# Shaping a nanobody against a Parvibaculum lysozyme

The target, lysozyme from Parvibaculum sp. (possibly one domain of it): MAITVKERIKRHEGKRNRPYTDSEGILTVGYGRNLEAVPFTDHELDVMFDTDFKRAELAARSFPQYPRLSPVRRGVLVEMCFQMGYGGVKKFRRFLDAIDRSKWDSAADEMLDSKWAEQTPGRANKLARIFKDG

The starting nanobody: QVQLVESGGGLVQPGGSLRLSCAASRSLNKFNIVGWYRQAPGKERESVASHSGGGGTDYADSVKGRFTISRDNAKNTVYLQMNSLKPEDTAVYYCTTLDLRSGELSWGQGTQVTVSS

Co-folded model of the target and the binder:
């Protein structure tokens, strides 16, 4: 029968989960939301962050090394997964091997011997120190 | 999009057991990490258990030894066996999957577990 105004708007705008450029050249997402004109609210940002954090947490838990880590070191692995994803962290083979051997200092050194550390040195150094001190 | 439907929640006395099930709308394979999260009233959603495609499992300290996650890929179903339940286990339990190749994260609608005398 009658659809709600909400449902009609959703149908007219469509649902897009990736940014796109509309016919006027405006960066848009969702149900026609103008990303240039409409800032995200704090609540929207917190919901997005919670999703992104849980993705990183689940990715970190997928590593066989995760149960071998202290809670502090698990937090570092989660943050690495947040920044570069499962695939990115999986490429840190010497880092992961050092964890398998319980060589925490070596693992921290391998974190710093990376493109990631060259691109974000302040963050990488802080995380490596945390990982070392465990 | 993977759709997840939880079932098996309910009311149980302390010390009791429940088995949660999560049916997935698509085949689960070695690239799918599955997990259970829970959210108690007024608290943030927290990890409970995870099961990797390679068979590895991990548990929150608060449930270790009492809960067991498993999966049946032939039935596209994930299970959480919950034993020795305590009032602090009361929460809405959510099933989740992460596709390690695409990064796609999916959630179920949740099932209520209440542990009360």
């Amino acid at each position: 029968m009658a659809i709600t105004v909400k449902e009609r708007i959703k149908r007219h705008e469509g649902k897009r989960n990736r940014p796109y450029t509309d016919s006027e050249g405006i960066l848009t997402v969702g149900y026609g939301r103008n990303l240039e004109a409409v800032p995200f609210t704090d609540h929207e940002l917190d919901v997005m962050f919670d999703t992104d954090f849980k993705r990183a947490e689940l990715a970190a838990r997928s590593f066989p090394q995760y149960p071998r880590l202290s809670p502090v070191r698990r937090g570092v692995l989660v943050e690495m997964c947040f920044q570069m994803g499962y695939g990115g962290v999986k490429k840190f083979r010497r880092f992961l091997d050092a964890i398998d051997r319980s060589k925490w200092d070596s693992a921290a050194d391998e974190m710093l011997d990376s493109k990631w550390a060259e691109q974000t040195p302040g963050r990488a150094n802080k995380l490596a120190r945390i990982f070392k001190d465990g | 999009q993977v759709q997840l439907v939880e079932s098996g929640g309910g009311l149980v006395q302390p010390g009791g057991s429940l088995r949660l099930s999560c049916a997935a709308s698509r085949s689960l394979n070695k690239f799918n990490i599955v997990g259970w999260y829970r959210q108690a009233p007024g608290k943030e959603r927290e990890s409970v258990a995870s099961h990797s495609g390679g068979g590895g499992t991990d548990y929150a300290d608060s449930v270790k030894g009492r809960f067991t996650i498993s999966r049946d890929n032939a039935k596209n179903t994930v299970y959480l066996q919950m034993n020795s339940l305590k009032p602090e286990d009361t929460a809405v339990y959510y099933c989740t999957t992460l596709d390690l190749r695409s990064g796609e994260l999916s959630w179920g609608q949740g099932t209520q577990v209440t542990v009360s005398s």

The site is mostly helical. Target Leu58 and Ala59 offer a nonpolar patch among Lys54, Arg55, Glu57, Arg61 and Ser62, with Pro64, Tyr66, Pro67 and Tyr86 nearby. The nanobody meets it with framework residues and all three binding loops, CDR1 to CDR3. Numbering runs sequentially along each chain, without an antibody scheme.

Every structure and change in binding here is a computational prediction, not an experimental observation. Each candidate is made from, and compared with, the current lead, which is initially the starting nanobody.

## 1. Aspartate in place of Leu98

Leu98 in CDR3 rests against target Arg55, Leu58 and Ala59, so what does aspartate do here?

It is predicted to diminish binding sharply, and no reliable pose emerges. Although aspartate could pair with arginine, the likely problem is burying a charge against the nonpolar patch.

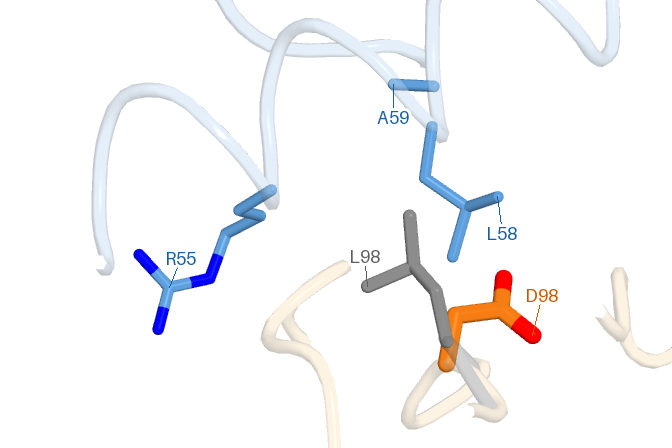
Aspartate (orange) in place of Leu98 (gray) is overlaid on the earlier pose, with target Arg55, Leu58 and Ala59 in blue. Dashes in these pictures mark polar contacts in a single prediction; a bond that most other predictions lack is treated as absent in the text.

## 2. Methionine in place of Asp58

The binder's Asp58, in CDR2, forms a salt bridge with target Arg61 and touches Tyr66. How does methionine compare?

Predicted binding diminishes. Methionine lies against target Tyr66 and Pro67, and binder Ile33 reaches Arg61. These gains probably fail to compensate for position 58 letting go of Arg61.

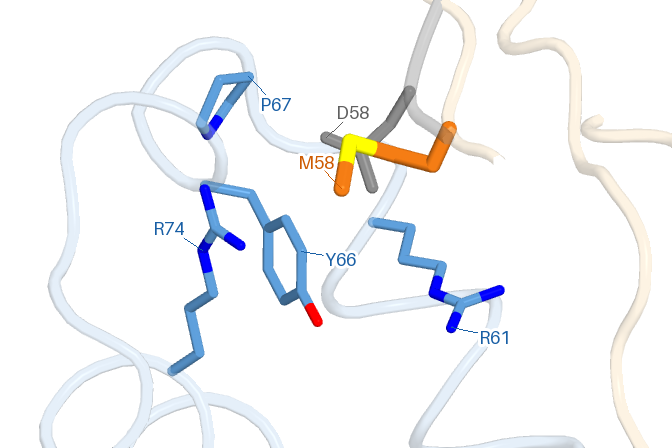
Methionine in place of Asp58 appears with target Arg61, Tyr66 and Pro67.

## 3. Valine in place of Gly56

Gly56 in CDR2 has no lasting contact with the target. What happens with valine?

The mutation is predicted to boost binding, and this candidate becomes the current lead. Valine meets target Pro64 and Pro67, while binder Ile33 gains contact with target Arg61, and binder Ser52 with Ser62. A compact nonpolar side chain plausibly suits the proline rings.

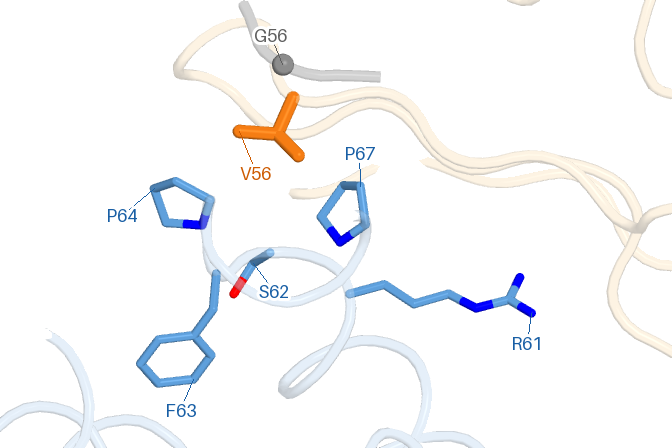
Valine in place of Gly56 appears with target Pro64 and Pro67.

## 4. Methionine in place of Leu100, tyrosine in place of Leu105

In CDR3, Leu100 touches target Ala59, Ser62 and Tyr86, and Leu105 lies against target Arg55. What if they become methionine and tyrosine, respectively?

The pair is predicted to diminish binding greatly. The nanobody cannot be placed with confidence, and neither mutation can be blamed individually.

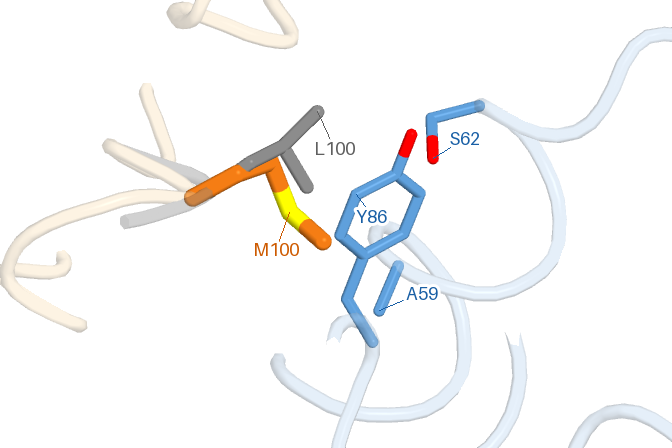
Methionine in place of Leu100 is overlaid on the earlier pose beside target Ala59, Ser62 and Tyr86.

## 5. Valine in place of Leu105

What does valine do in place of binder Leu105, against target Arg55?

Modelled binding diminishes steeply. Valine still touches Arg55, and framework Glu44 now sits near the like-charged target Asp50. Shorter reach and that repulsion may contribute, though the contacts do not fully explain so large a loss.

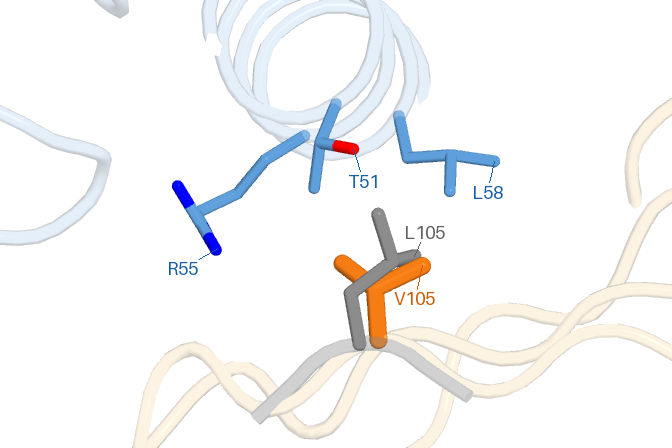
Valine in place of Leu105 appears with target Thr51, Arg55 and Leu58.

## 6. Threonine in place of Ile33

Ile33 in CDR1 contacts target Leu58, Arg61 and Ser62. How does threonine fare?

It is predicted to boost binding and joins Val56 in the current lead. Threonine gives up Arg61, stays against Leu58 and forms a hydrogen bond with Ser62. With a methyl and a hydroxyl group, it seems well matched to this boundary between nonpolar and polar surface.

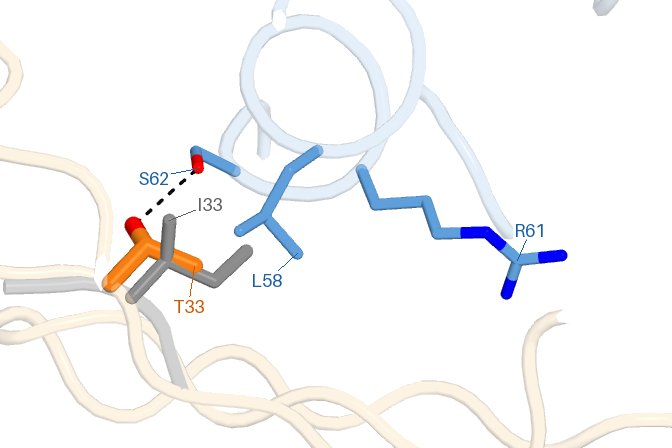
Threonine in place of Ile33 appears with target Leu58, Arg61 and Ser62.

## 7. Tyrosine in place of Asp58, serine in place of Gly103

Binder Asp58 pairs with target Arg61 and touches Tyr66, while Gly103 in CDR3 makes a backbone hydrogen bond to target Arg55. What follows from tyrosine at 58 and serine at 103?

Together they boost predicted binding, and both are carried forward. Tyrosine lies against Arg61 and Tyr66, and serine keeps the backbone bond. Binder Val56 renews contact with target Pro67, while binder Ser50 eases off Arg61. An aromatic ring against arginine may replace the salt bridge well, but neither mutation is tested alone.

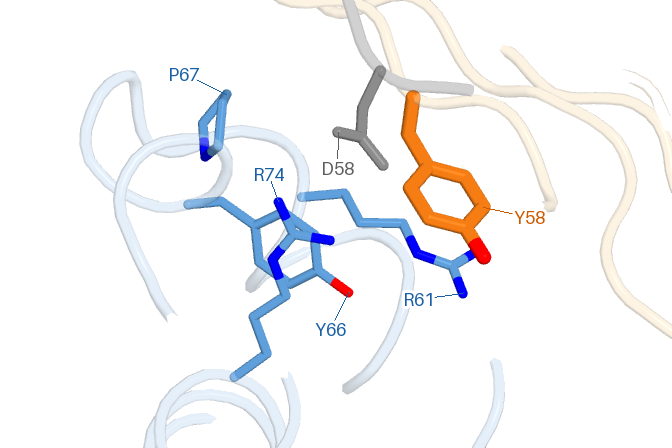
Tyrosine in place of Asp58 appears with target Arg61, Tyr66 and Pro67.

## 8. Tyrosine in place of Ser50, asparagine in place of Leu105

Ser50 in CDR2 only grazes target Leu58 and Arg61, and binder Leu105 leans on target Arg55. What do tyrosine at 50 and asparagine at 105 bring?

They are predicted to diminish binding severely, leaving no trustworthy pose. Crowding at 50, lost nonpolar contact at 105, or both could be responsible.

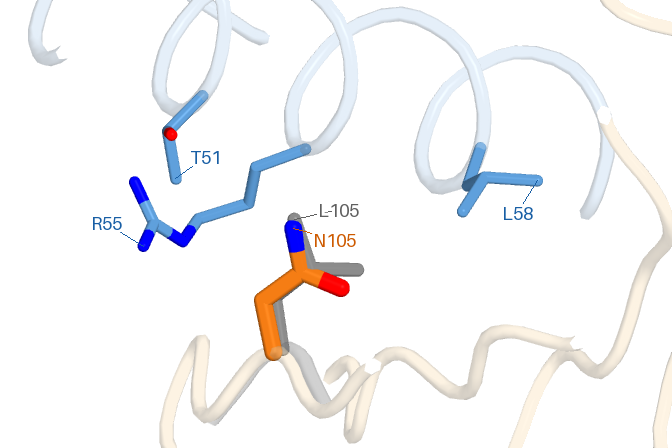
Asparagine in place of Leu105 is overlaid on the earlier pose beside target Thr51, Arg55 and Leu58.

## 9. Leucine in place of Val56

Binder Val56 sits against target Pro64 and Pro67. What about leucine, one carbon larger?

Computed binding diminishes greatly. The nanobody shifts position, and leucine finds no stable contact. Its longer, differently branched side chain may not fit where valine does.

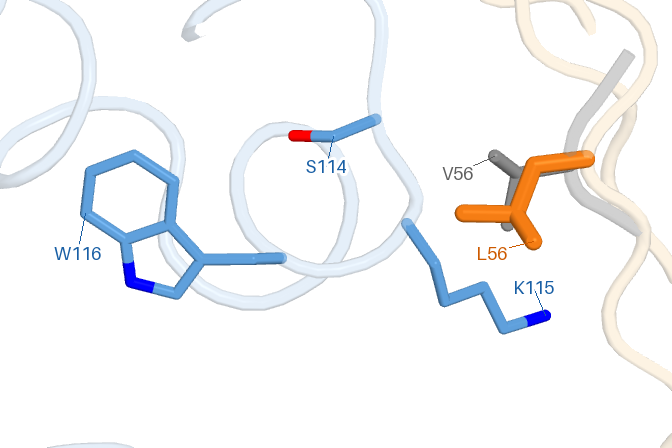
Leucine in place of Val56 appears with target Ser114, Lys115 and Trp116, with the earlier binder overlaid on this candidate's pose.

## 10. Tryptophan in place of Val56

How does tryptophan fare in place of binder Val56, beside the same two target prolines?

It is predicted to diminish binding, though less than leucine. Tryptophan retains only Pro64, and binder Ser52 loses target Ser62. Since the bulkier residue costs less, shape probably matters as well as size.

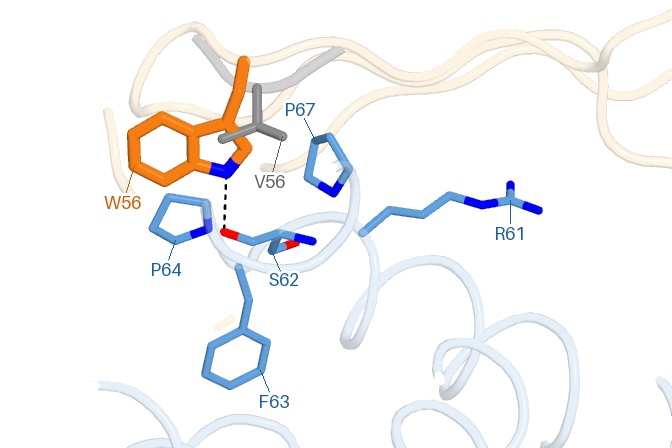
Tryptophan in place of Val56 appears with target Ser62, Pro64 and Pro67.

## 11. Arginine in place of Ser52, leucine in place of Tyr58

In CDR2, Ser52 touches target Ser62, and Tyr58 meets target Arg61 and Tyr66. What if they become arginine and leucine, respectively?

Predicted binding diminishes sharply, with no dependable pose. A bulky positive residue near Arg61 may be unwelcome, or the aromatic ring may be missed. The two effects cannot be separated.

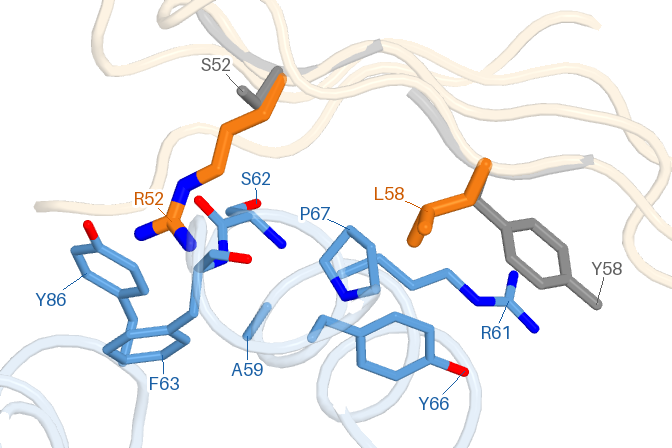
Arginine in place of Ser52 and leucine in place of Tyr58 are overlaid on the earlier pose beside target Arg61, Ser62 and Tyr66.

## 12. Asparagine in place of Asp99

Asp99 in CDR3 makes no persistent target contact. Does neutral asparagine change anything?

Predicted binding is essentially unchanged, and the current lead keeps aspartate. Asparagine also stays off the target, although binder Val56 picks up target Phe63. The charge at 99 appears to matter little.

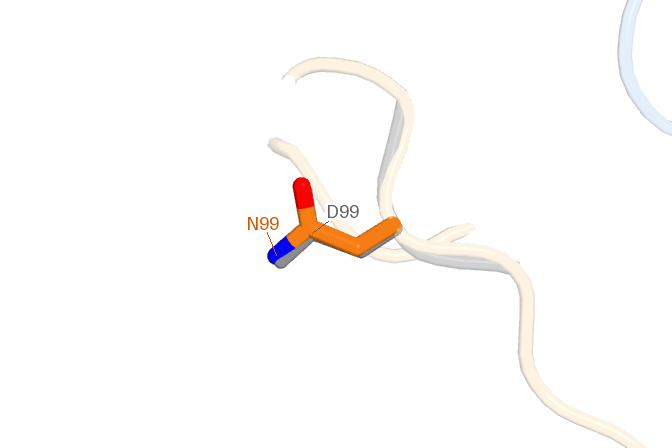
Asparagine in place of Asp99 is shown, with no target residue near enough to draw.

## 13. Isoleucine in place of Ser50

Binder Ser50 just brushes target Leu58 and Arg61. What does the larger isoleucine do?

It is predicted to diminish binding. Isoleucine packs against both residues, and binder Thr96 reaches Leu58, but binder Val56 loses target Pro67 and binder Leu98 loses Arg55. Filling one space seems to loosen the fit elsewhere.

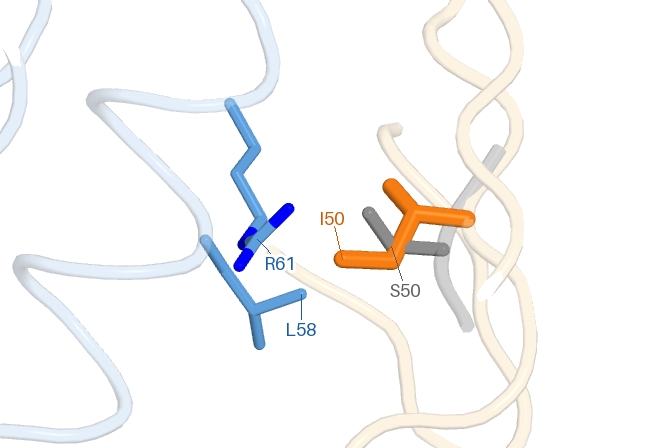
Isoleucine in place of Ser50 appears with target Leu58 and Arg61.

## 14. Histidine in place of Leu105

What happens when histidine replaces binder Leu105 alongside target Arg55?

Binding is predicted to diminish greatly, and the pose becomes uncertain. A flat, polar ring probably cannot reproduce leucine's fit.

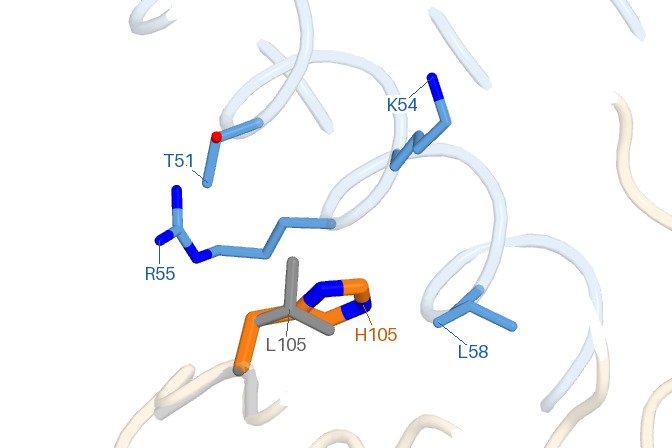
Histidine in place of Leu105 is overlaid on the earlier pose beside target Lys54, Arg55 and Leu58.

## 15. Aspartate in place of Leu98, phenylalanine in place of Leu100

Binder Leu98 covers target Arg55, Leu58 and Ala59, while binder Leu100 touches Ser62 and Tyr86. How do aspartate at 98 and phenylalanine at 100 fare together?

They diminish modelled binding severely, and no convincing pose results. Aspartate alone does likewise in candidate 1, so it may suffice to explain the loss. Phenylalanine's own effect is unknown.

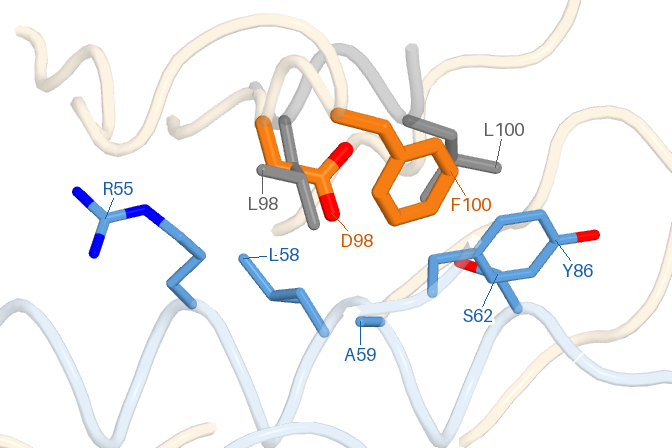
Aspartate in place of Leu98 and phenylalanine in place of Leu100 are overlaid on the earlier pose beside target Leu58, Ala59 and Tyr86.

## 16. Glycine in place of Leu105

Binder Leu105 rests on target Arg55. What if it becomes glycine?

Predicted binding diminishes steeply, without a reliable placement. Removing the side chain likely sacrifices packing and may make CDR3 more flexible.

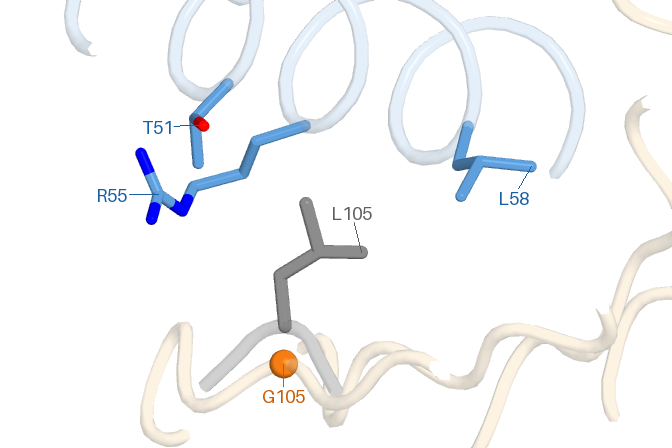
Glycine in place of Leu105 is overlaid on the earlier pose beside target Thr51, Arg55 and Leu58.

## 17. Aspartate in place of Leu105

Binder Leu105 touches the positively charged target Arg55. How does negatively charged aspartate compare?

It is predicted to diminish binding greatly, and the pose is left in doubt. Arginine's side chain has a nonpolar stem, and packing there may matter more than matching its charge.

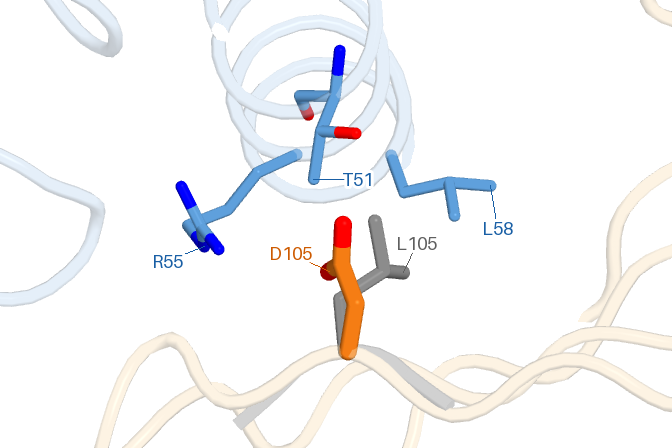
Aspartate in place of Leu105 is overlaid on the earlier pose beside target Thr51, Arg55 and Leu58.

## The resulting design and what the target wants

Candidate 7 is the best design overall: QVQLVESGGGLVQPGGSLRLSCAASRSLNKFNTVGWYRQAPGKERESVASHSGGGVTYYADSVKGRFTISRDNAKNTVYLQMNSLKPEDTAVYYCTTLDLRSSELSWGQGTQVTVSS

It carries threonine in place of Ile33, valine in place of Gly56, tyrosine in place of Asp58 and serine in place of Gly103. Together these are predicted to boost binding greatly over the start, with a confidently modelled interface.

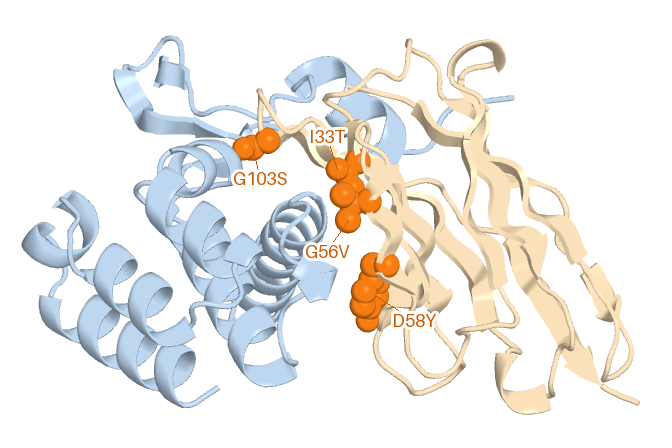
The final complex shows the target in pale blue and the binder in pale orange, with side chains changed from the start as orange spheres.

The predictions favor nonpolar packing from CDR3: Leu98 on target Arg55, Leu58 and Ala59, Leu105 on Arg55, and Leu100, never varied alone, on Ser62 and Tyr86. The backbone at binder position 103 hydrogen-bonds to Arg55 with either glycine or serine. In the framework, which goes untested, Tyr37, Arg45 and Trp107 meet target Lys54, while Tyr37 and Ser47 hydrogen-bond to target Glu57 and Arg61, respectively.

In the other loops, they favor a small hydroxyl-bearing threonine at 33 for target Leu58 and Ser62, a compact valine at 56 for the prolines, and a small residue at 50. Binder position 58 appears to need contact with target Arg61, which tyrosine supplies, though its support comes only in combination with Ser103.

They disfavor aspartate at binder position 98, extra bulk at 50, anything tried that is larger than valine at 56, and every tested replacement of Leu105. On this charged surface, the predictions reward closely fitting side chains over simply placing an opposite charge nearby.